Student: The target is large ribosomal subunit protein bL17 from the Bacteroidota/Chlorobiota group: MRHRVKGRKLKRTHSHRNALLKNLAGSLFLHKRIETTLAKAKELRSFAEPLITRARKGTLHDQRIVMSVLRNKEAAKELFRSVVPQVGERKGGYTRVVRTGIRLGDAAQMAIIELVDYNEAANQLAQARQEAREAAAQTKKEKDAEKASAGA

The starting design is a 91-residue minibinder: DDDFEISDEELEKEVRRILRRIKKRFPDLSDEQVKAVRGIAESFIYFAEWFRDDEDGDFVSRMLAKQIAKINKAKLSEEVKEAILKILKEQ

A model of the two together, with the target as the first chain:
């Protein structure tokens, strides 16, 4: 039986997969928002959020880990210069994954992963809805109190 | 790929130089306070080497000032924090 000559193919290894995650994390920190599959976005969240936490601590050990993982001076600079100050006192939950639909070719679920603190329109809308809900509750309390007083 | 990382020996040398200056100005620092100052100096020197050629020359100083401001006053006084920042900016 003739041995089939192996065609030219790319070997997948854990090193190669980790390199893809490192590149995606760099893109997330640089662009604040990227689109990928839902599965990849969730994996990226688990990879990127600990990096943000380490960058916030700022010890030499944490700095070395962040720099060695990213190996991208521009992404690392952006993480420390912009992302860390922007997240401020937030303790976790730095990213949001939003489903964007199904890709027709392979039916993959697609998503956007974004840094929460860079989507002020979405944050402002959520805050406005919270304040309106609280205002409506306060008005109902005042109306109920007025009705009770008048009824007495 | 560690072309831009300072060696541990060079880092230690620079850290000891900065600690000597701080101890001369504040000879009554406790061992715990000296350890905190050491951590600040280590982080500054590491980042300064990584971003040596960066066009934003104040970037490292501004980032470390924010980290220093988070240090509890009971651990390092504001007077010591200001002196550390001044010495690091002179680098």
């Amino acid at each position: 039986m003739r041995h089939r000559v192996k065609g030219r193919k790319l070997k997948r290894t854990h090193s190669h997969r980790n390199a893809l995650l490192k590149n995606l994390a760099g893109s997330l920190f640089l662009h604040k928002r990227i689109e990928t599959t839902l599965a990849k976005a969730k994996e990226l969240r688990s990879f990127a959020e600990p990096l943000i936490t380490r960058a916030r601590k700022g010890t030499l050990h944490d700095q070395r880990i962040v720099m060695s993982v990213l190996r991208n001076k521009e992404a690392a600079k952006e993480l420390f210069r912009s992302v860390v100050p922007q997240v401020g006192e937030r303790k976790g939950g730095y990213t949001r994954v939003v489903r964007t639909g199904i890709r027709l070719g392979d039916a993959a679920q697609m998503a956007i992963i974004e840094l929460v603190d860079y989507n002020e329109a979405a944050n402002q809308l959520a805050q406005a809805r919270q304040e309106a809900r609280e205002a409506a509750a306060q008005t109902k309390k005042e109306k109920d109190a007025e009705k009770a007083s008048a009824g007495a | 790929d560690d072309d831009f990382e300072i060696s541990d020996e060079e880092l230690e040398k620079e850290v000891r130089r900065i600690l000597r200056r701080i101890k001369k100005r504040f000879p009554d620092l406790s061992d715990e306070q000296v350890k905190a100052v050491r951590g600040i100096a280590e982080s500054f020197i590491y980042f300064a080497e990584w971003f040596r050629d960066d066009e934003d020359g104040d970037f490292v100083s501004r980032m470390l000032a924010k980290q220093i401001a988070k240090i509890n006053k009971a651990k390092l006084s504001e007077e010591v924090k200001e002196a550390i920042l001044k010495i690091l900016k002179e680098q």

Where do they meet?

Tutor: Every structure and effect here is predicted; none is measured. The site is mostly helical, with the target's nonpolar Leu60, Met67 and Phe80 among basic side chains. The binder's second helix covers it with Tyr46, Phe47, Trp50 and Phe51, helped by Phe59 and Met63 on the third. Binder Asp8 and Asp54 form salt bridges with target Arg64 and Lys77, respectively.

Student: Does D1I compromise recognition of the target?

Tutor: No, predicted recognition is essentially unaffected. The binder's terminal Asp1 has no lasting partner, whereas isoleucine rests against target Arg71, and binder Leu11 settles onto target Leu60. These contacts bring no clear benefit, so the starting design remains the current lead.

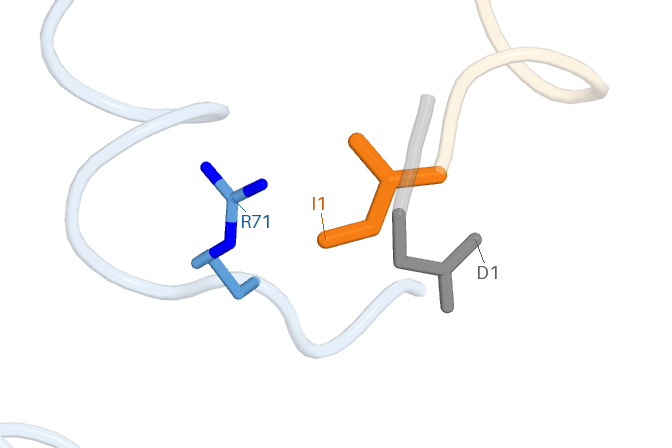
D1I beside target Arg71, with the old side chain gray, the new one orange and target residues blue. Dashes in these pictures mark polar contacts in a single prediction; the description keeps to bonds found in a majority of the models.

Student: Does F47H make this a weaker binder?

Tutor: Yes, it is predicted to be weaker. Binder Phe47 lies against target Gln63, Met67 and Phe80, while the histidine mutant cannot be placed reliably. A more polar ring probably suits this largely greasy patch poorly.

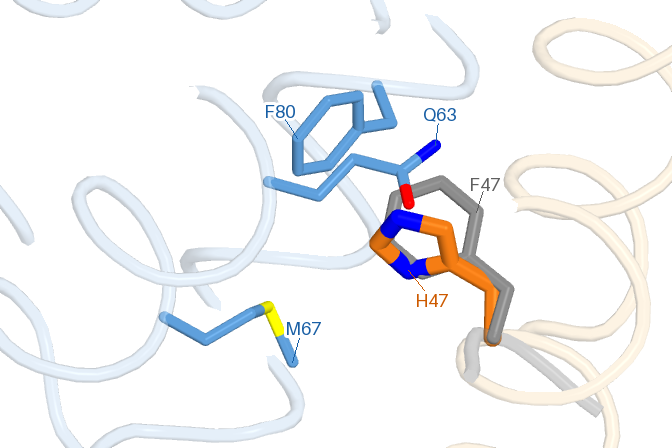
F47H with target Gln63, Met67 and Phe80.

Student: For the mutant with L11M, S43Y and D56I, which way does binding move?

Tutor: Downward: predicted binding deteriorates. Beforehand, binder Leu11 grazes target Leu60 and Arg64, Ser43 skims the target around Thr59, and Asp56 brushes target Lys77. Afterward, the pose is uncertain. Tyrosine may be too bulky here, but the three swaps cannot be separated.

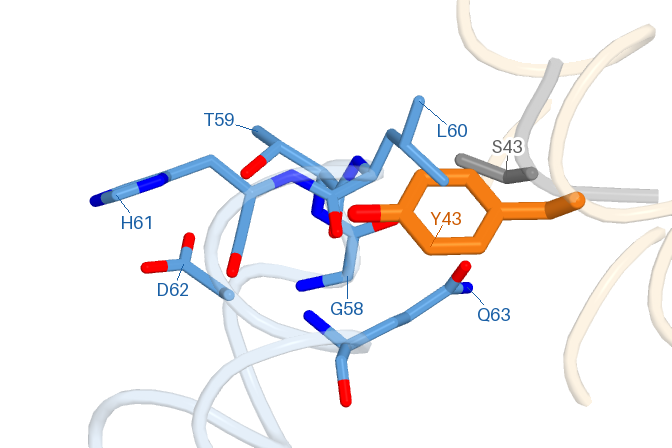
S43Y with the target stretch from Gly58 to Gln63.

Student: Does S43D alone reduce binding?

Tutor: Yes, it reduces predicted binding. Binder Ser43, on the second helix, lightly touches target Gly58, Thr59, Leu60 and Gln63, and aspartate leaves no dependable pose. A larger, charged group may be hard to accommodate so close to that surface.

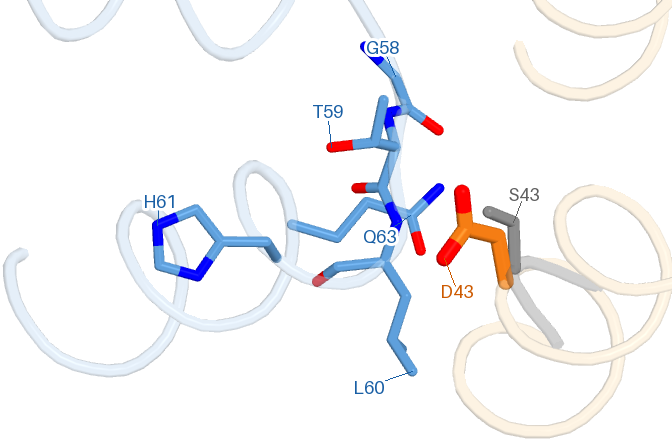
S43D with target Gly58, Thr59, Leu60, His61 and Gln63.

Student: Do D2P, Y46F and M63V together compromise recognition?

Tutor: No, modelled recognition is about the same. Phenylalanine keeps binder Tyr46's contacts with target Leu60, Gln63, Arg64 and Met67, suggesting that the hydroxyl is dispensable. Binder Pro2 loses a faint contact with target Arg71, and the shorter Val63 hardly reaches target Phe80. These swaps are not carried forward.

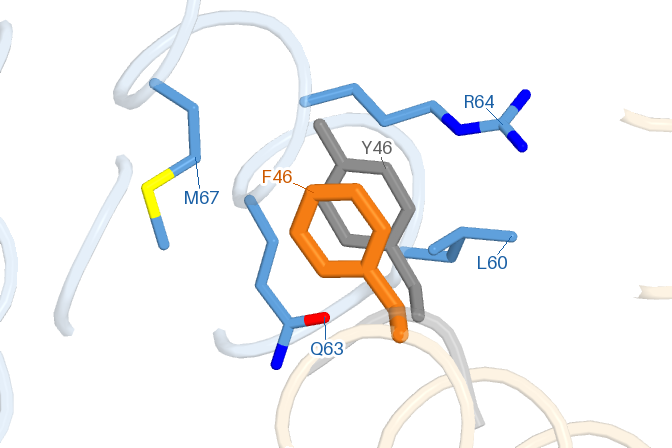
Y46F with target Leu60, Gln63, Arg64 and Met67.

Student: Is the binder weaker with F51L and L64Q?

Tutor: Yes, it is expected to be weaker, and its placement becomes unclear. Binder Phe51 sits against target Met67 and Lys77, while Leu64 just reaches target Gln63. Losing the ring may cost packing, or glutamine may unsettle the binder's third helix.

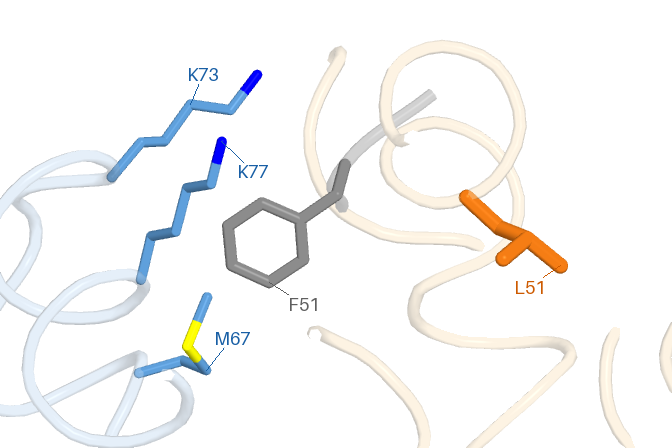
F51L with target Met67, Lys73 and Lys77.

Student: What is the direction of any change with S43H, F59E and M63F?

Tutor: Downward: computed binding deteriorates, with no trustworthy pose. Binder Phe59 had covered target Lys77, Phe80 and Arg81, and Met63 had met target Phe80. Glutamate could complement the basic residues but sacrifices a broad nonpolar face, and histidine may crowd binder position 43. No single swap can be blamed.

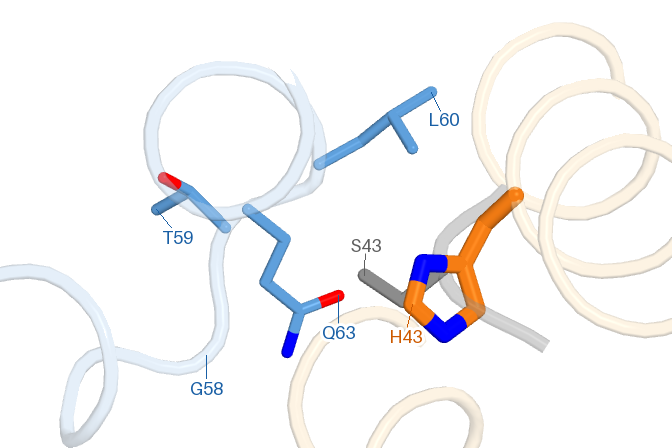
S43H with target Gly58, Thr59, Leu60 and Gln63.

Student: Does combining S43A, F47L and M63V reduce binding?

Tutor: No, it increases predicted binding. Where serine only skimmed the surface, binder Ala43 nestles against target Thr59 and makes a backbone hydrogen bond with Gln63. Binder Leu47 keeps target Gln63 and Phe80 but releases Met67. Binder Val63 leaves target Phe80, and binder Leu11 gains packing against target Leu60. Smaller nonpolar side chains may let the helix seat better, though the credit belongs to the set. This mutant becomes the current lead.

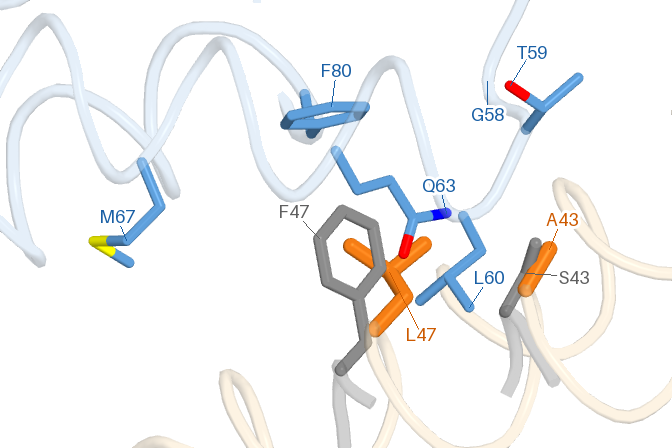
S43A and F47L with target Gly58, Thr59, Leu60, Gln63, Met67 and Phe80.

Student: Does E5I compromise recognition?

Tutor: Yes, predicted recognition is compromised. Glu5, in the binder's opening loop, grazes target Met67, and isoleucine finds no regular partner. So small a contact change hardly explains the loss.

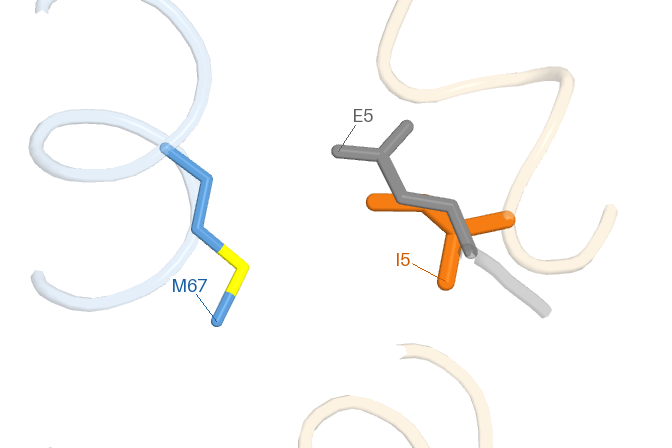
E5I with target Met67.

Student: Does V37A make it a weaker binder?

Tutor: Not weaker; it is predicted to be far stronger. Neither valine nor alanine at this spot on the binder's second helix keeps contact with the target, so direct contacts give no explanation. The pose does shift, perhaps because a smaller side chain changes how the binder's helices fit together. V37A joins the current lead.

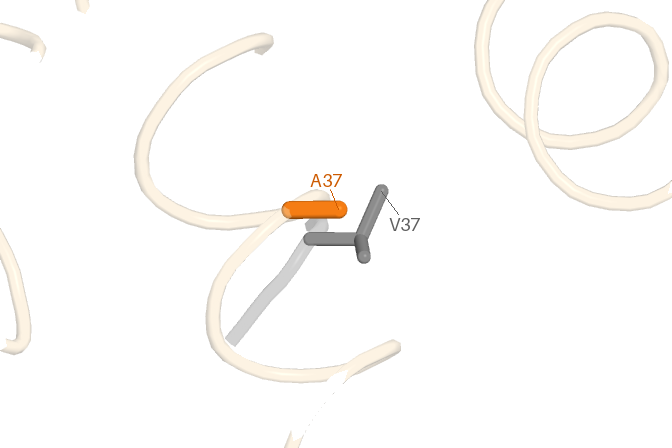
V37A, with no target residue near enough to draw.

Student: With D2P, F4W and K70N, which way does binding go?

Tutor: There is no clear directional change in the prediction. Binder Lys70's salt bridge to target Glu89 gives way to light contact with target Arg56 and Lys57. Binder Trp4 newly brushes target Lys73, and position 2 stays disengaged. Although the pose shifts, that bridge appears nonessential. The current lead stands.

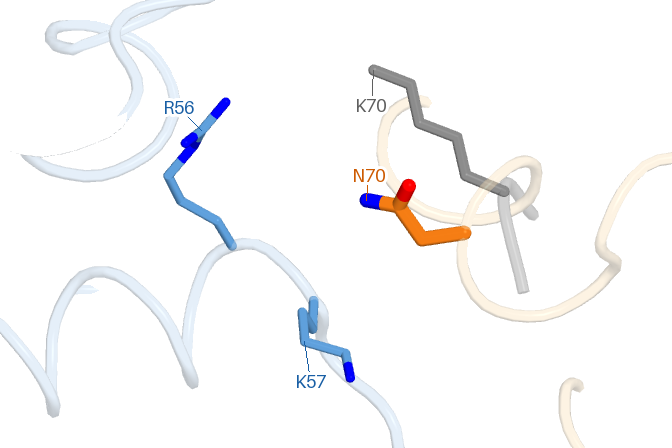
K70N with target Arg56 and Lys57.

Student: Do D8E and E49L reduce binding?

Tutor: No, they increase modelled binding. Glu8, on the binder's first helix, preserves the salt bridge to target Arg64 with a longer side chain. Binder position 49 has no steady target partner before or after, but binder Phe4 now lies against target Met67, Arg71 and Asn72. Either swap might help position that loop, and both enter the current lead.

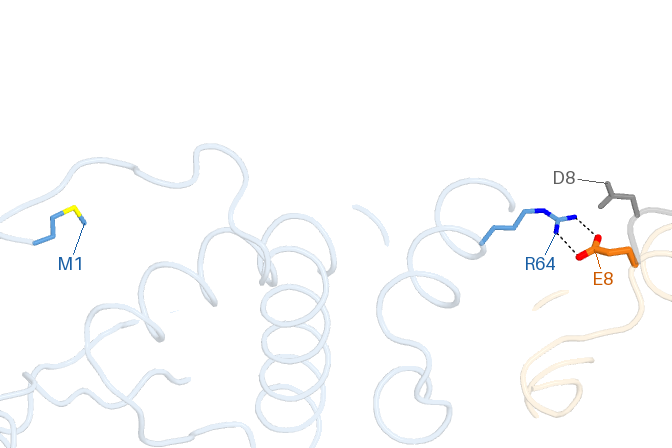
D8E with target Met1 and Arg64.

Student: Does E5M compromise recognition?

Tutor: Yes, severely, according to the prediction. Binder Glu5 has no persistent target contact in the current lead, yet methionine leaves the pose unresolved. Since isoleucine also does harm, this loop may need a charged or polar residue there, for reasons the contacts don't reveal.

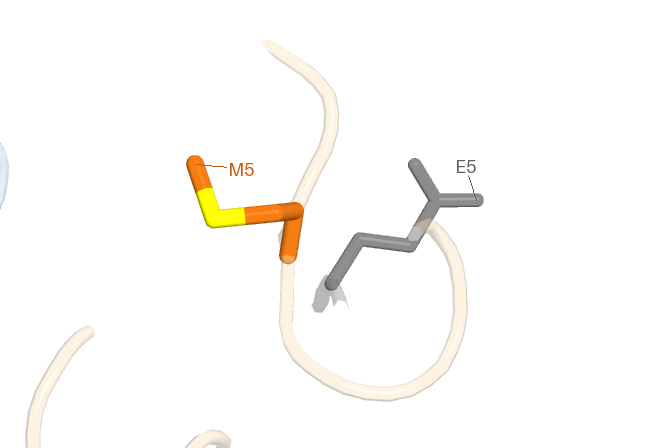
E5M, with no target residue within drawing range.

Student: Is the mutant with F51L and D56M a weaker binder?

Tutor: Yes, it is predicted to be much weaker, without a convincing pose. In the current lead, binder Phe51 presses on target Lys73, Ala76 and Lys77, and binder Asp56 pairs with target Arg81. The swaps remove both a ring and a complementary charge, and either could matter.

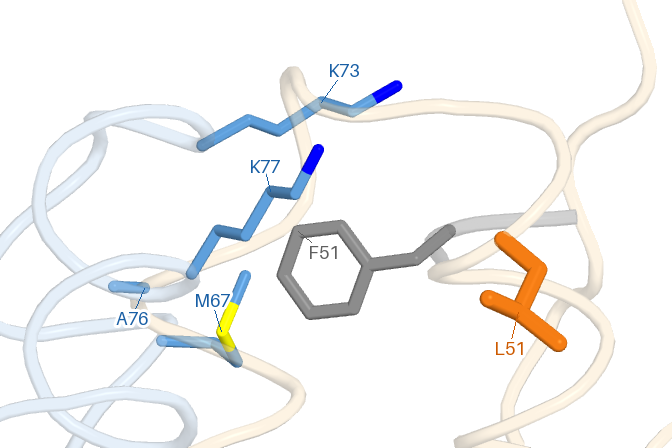
F51L with target Met67, Lys73, Ala76 and Lys77.

Student: For Y46T with D56A, what is the direction of any change?

Tutor: Sharply downward: expected binding deteriorates and no reliable placement emerges. Threonine is probably too short to span target Leu60, Gln63, Arg64 and Met67 as binder Tyr46 does. Alanine also cannot keep the salt bridge to target Arg81, so the blame may be shared.

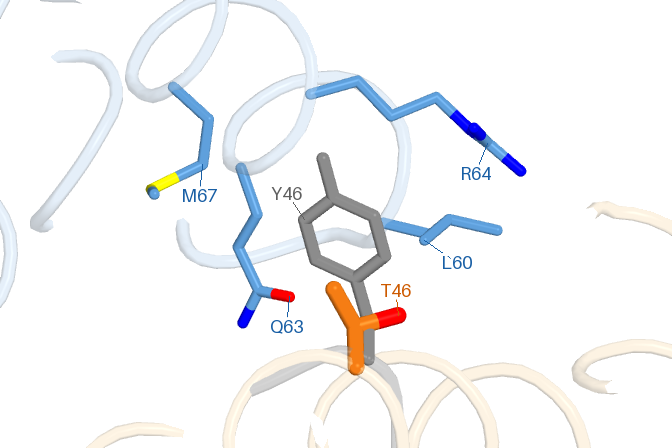
Y46T with target Leu60, Gln63, Arg64 and Met67.

Student: Do I6P, Y46N and K70N reduce binding?

Tutor: Yes, they greatly reduce predicted binding, leaving the pose in doubt. Binder Ile6 has no stable target contact, and Lys70 now only grazes target Glu89. Trading binder Tyr46's broad packing for a small polar amide is the likeliest cause, though proline could also distort the opening loop.

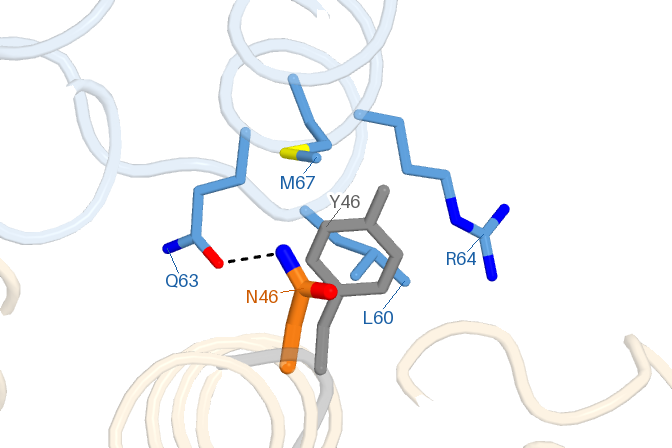
Y46N with target Leu60, Gln63, Arg64 and Met67.

Student: Which design comes out best?

Tutor: The one carrying D8E, V37A, S43A, F47L, E49L and M63V, which has a confidently modelled interface and is predicted to bind far better than the start: DDDFEISEEELEKEVRRILRRIKKRFPDLSDEQVKAARGIAEAFIYLALWFRDDEDGDFVSRVLAKQIAKINKAKLSEEVKEAILKILKEQ

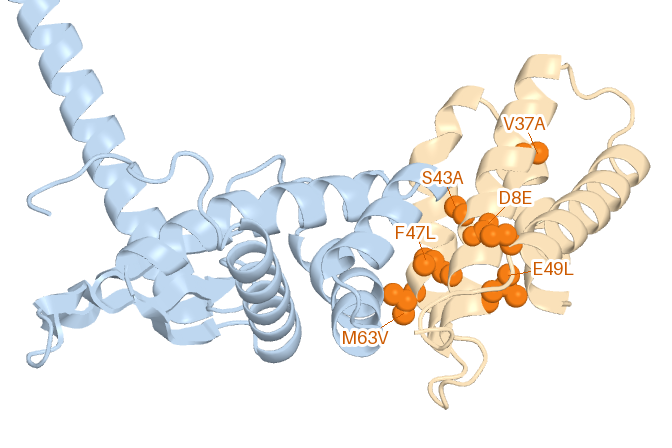
The final complex, with the target pale blue, the binder pale orange and side chains that differ from the start as orange spheres.

Student: What does this target want from a binder?

Tutor: The predictions favor a nonpolar helical face over the target's Leu60, Met67 and Phe80. On the binder, that means an aromatic ring at 46, leucine or phenylalanine at 47, and a small residue such as alanine at 43. Binder Trp50, Phe51 and Phe59 extend the packing along target Lys73, Lys77 and Arg81, with binder Phe4 and Leu11 adding further cover. Around this face, acidic binder residues at 8, 54 and 56 pair with target Arg64, Lys77 and Arg81, respectively.

The predictions also favor binder Ala37 and Glu5, although neither holds on to the target directly. They argue against histidine at 47, aspartate at 43 and greasy replacements at 5. Bulky residues at 43, losing the rings at 46, 51 or 59, and removing the charge at 56 also look unfavorable, though that evidence comes only from combined swaps.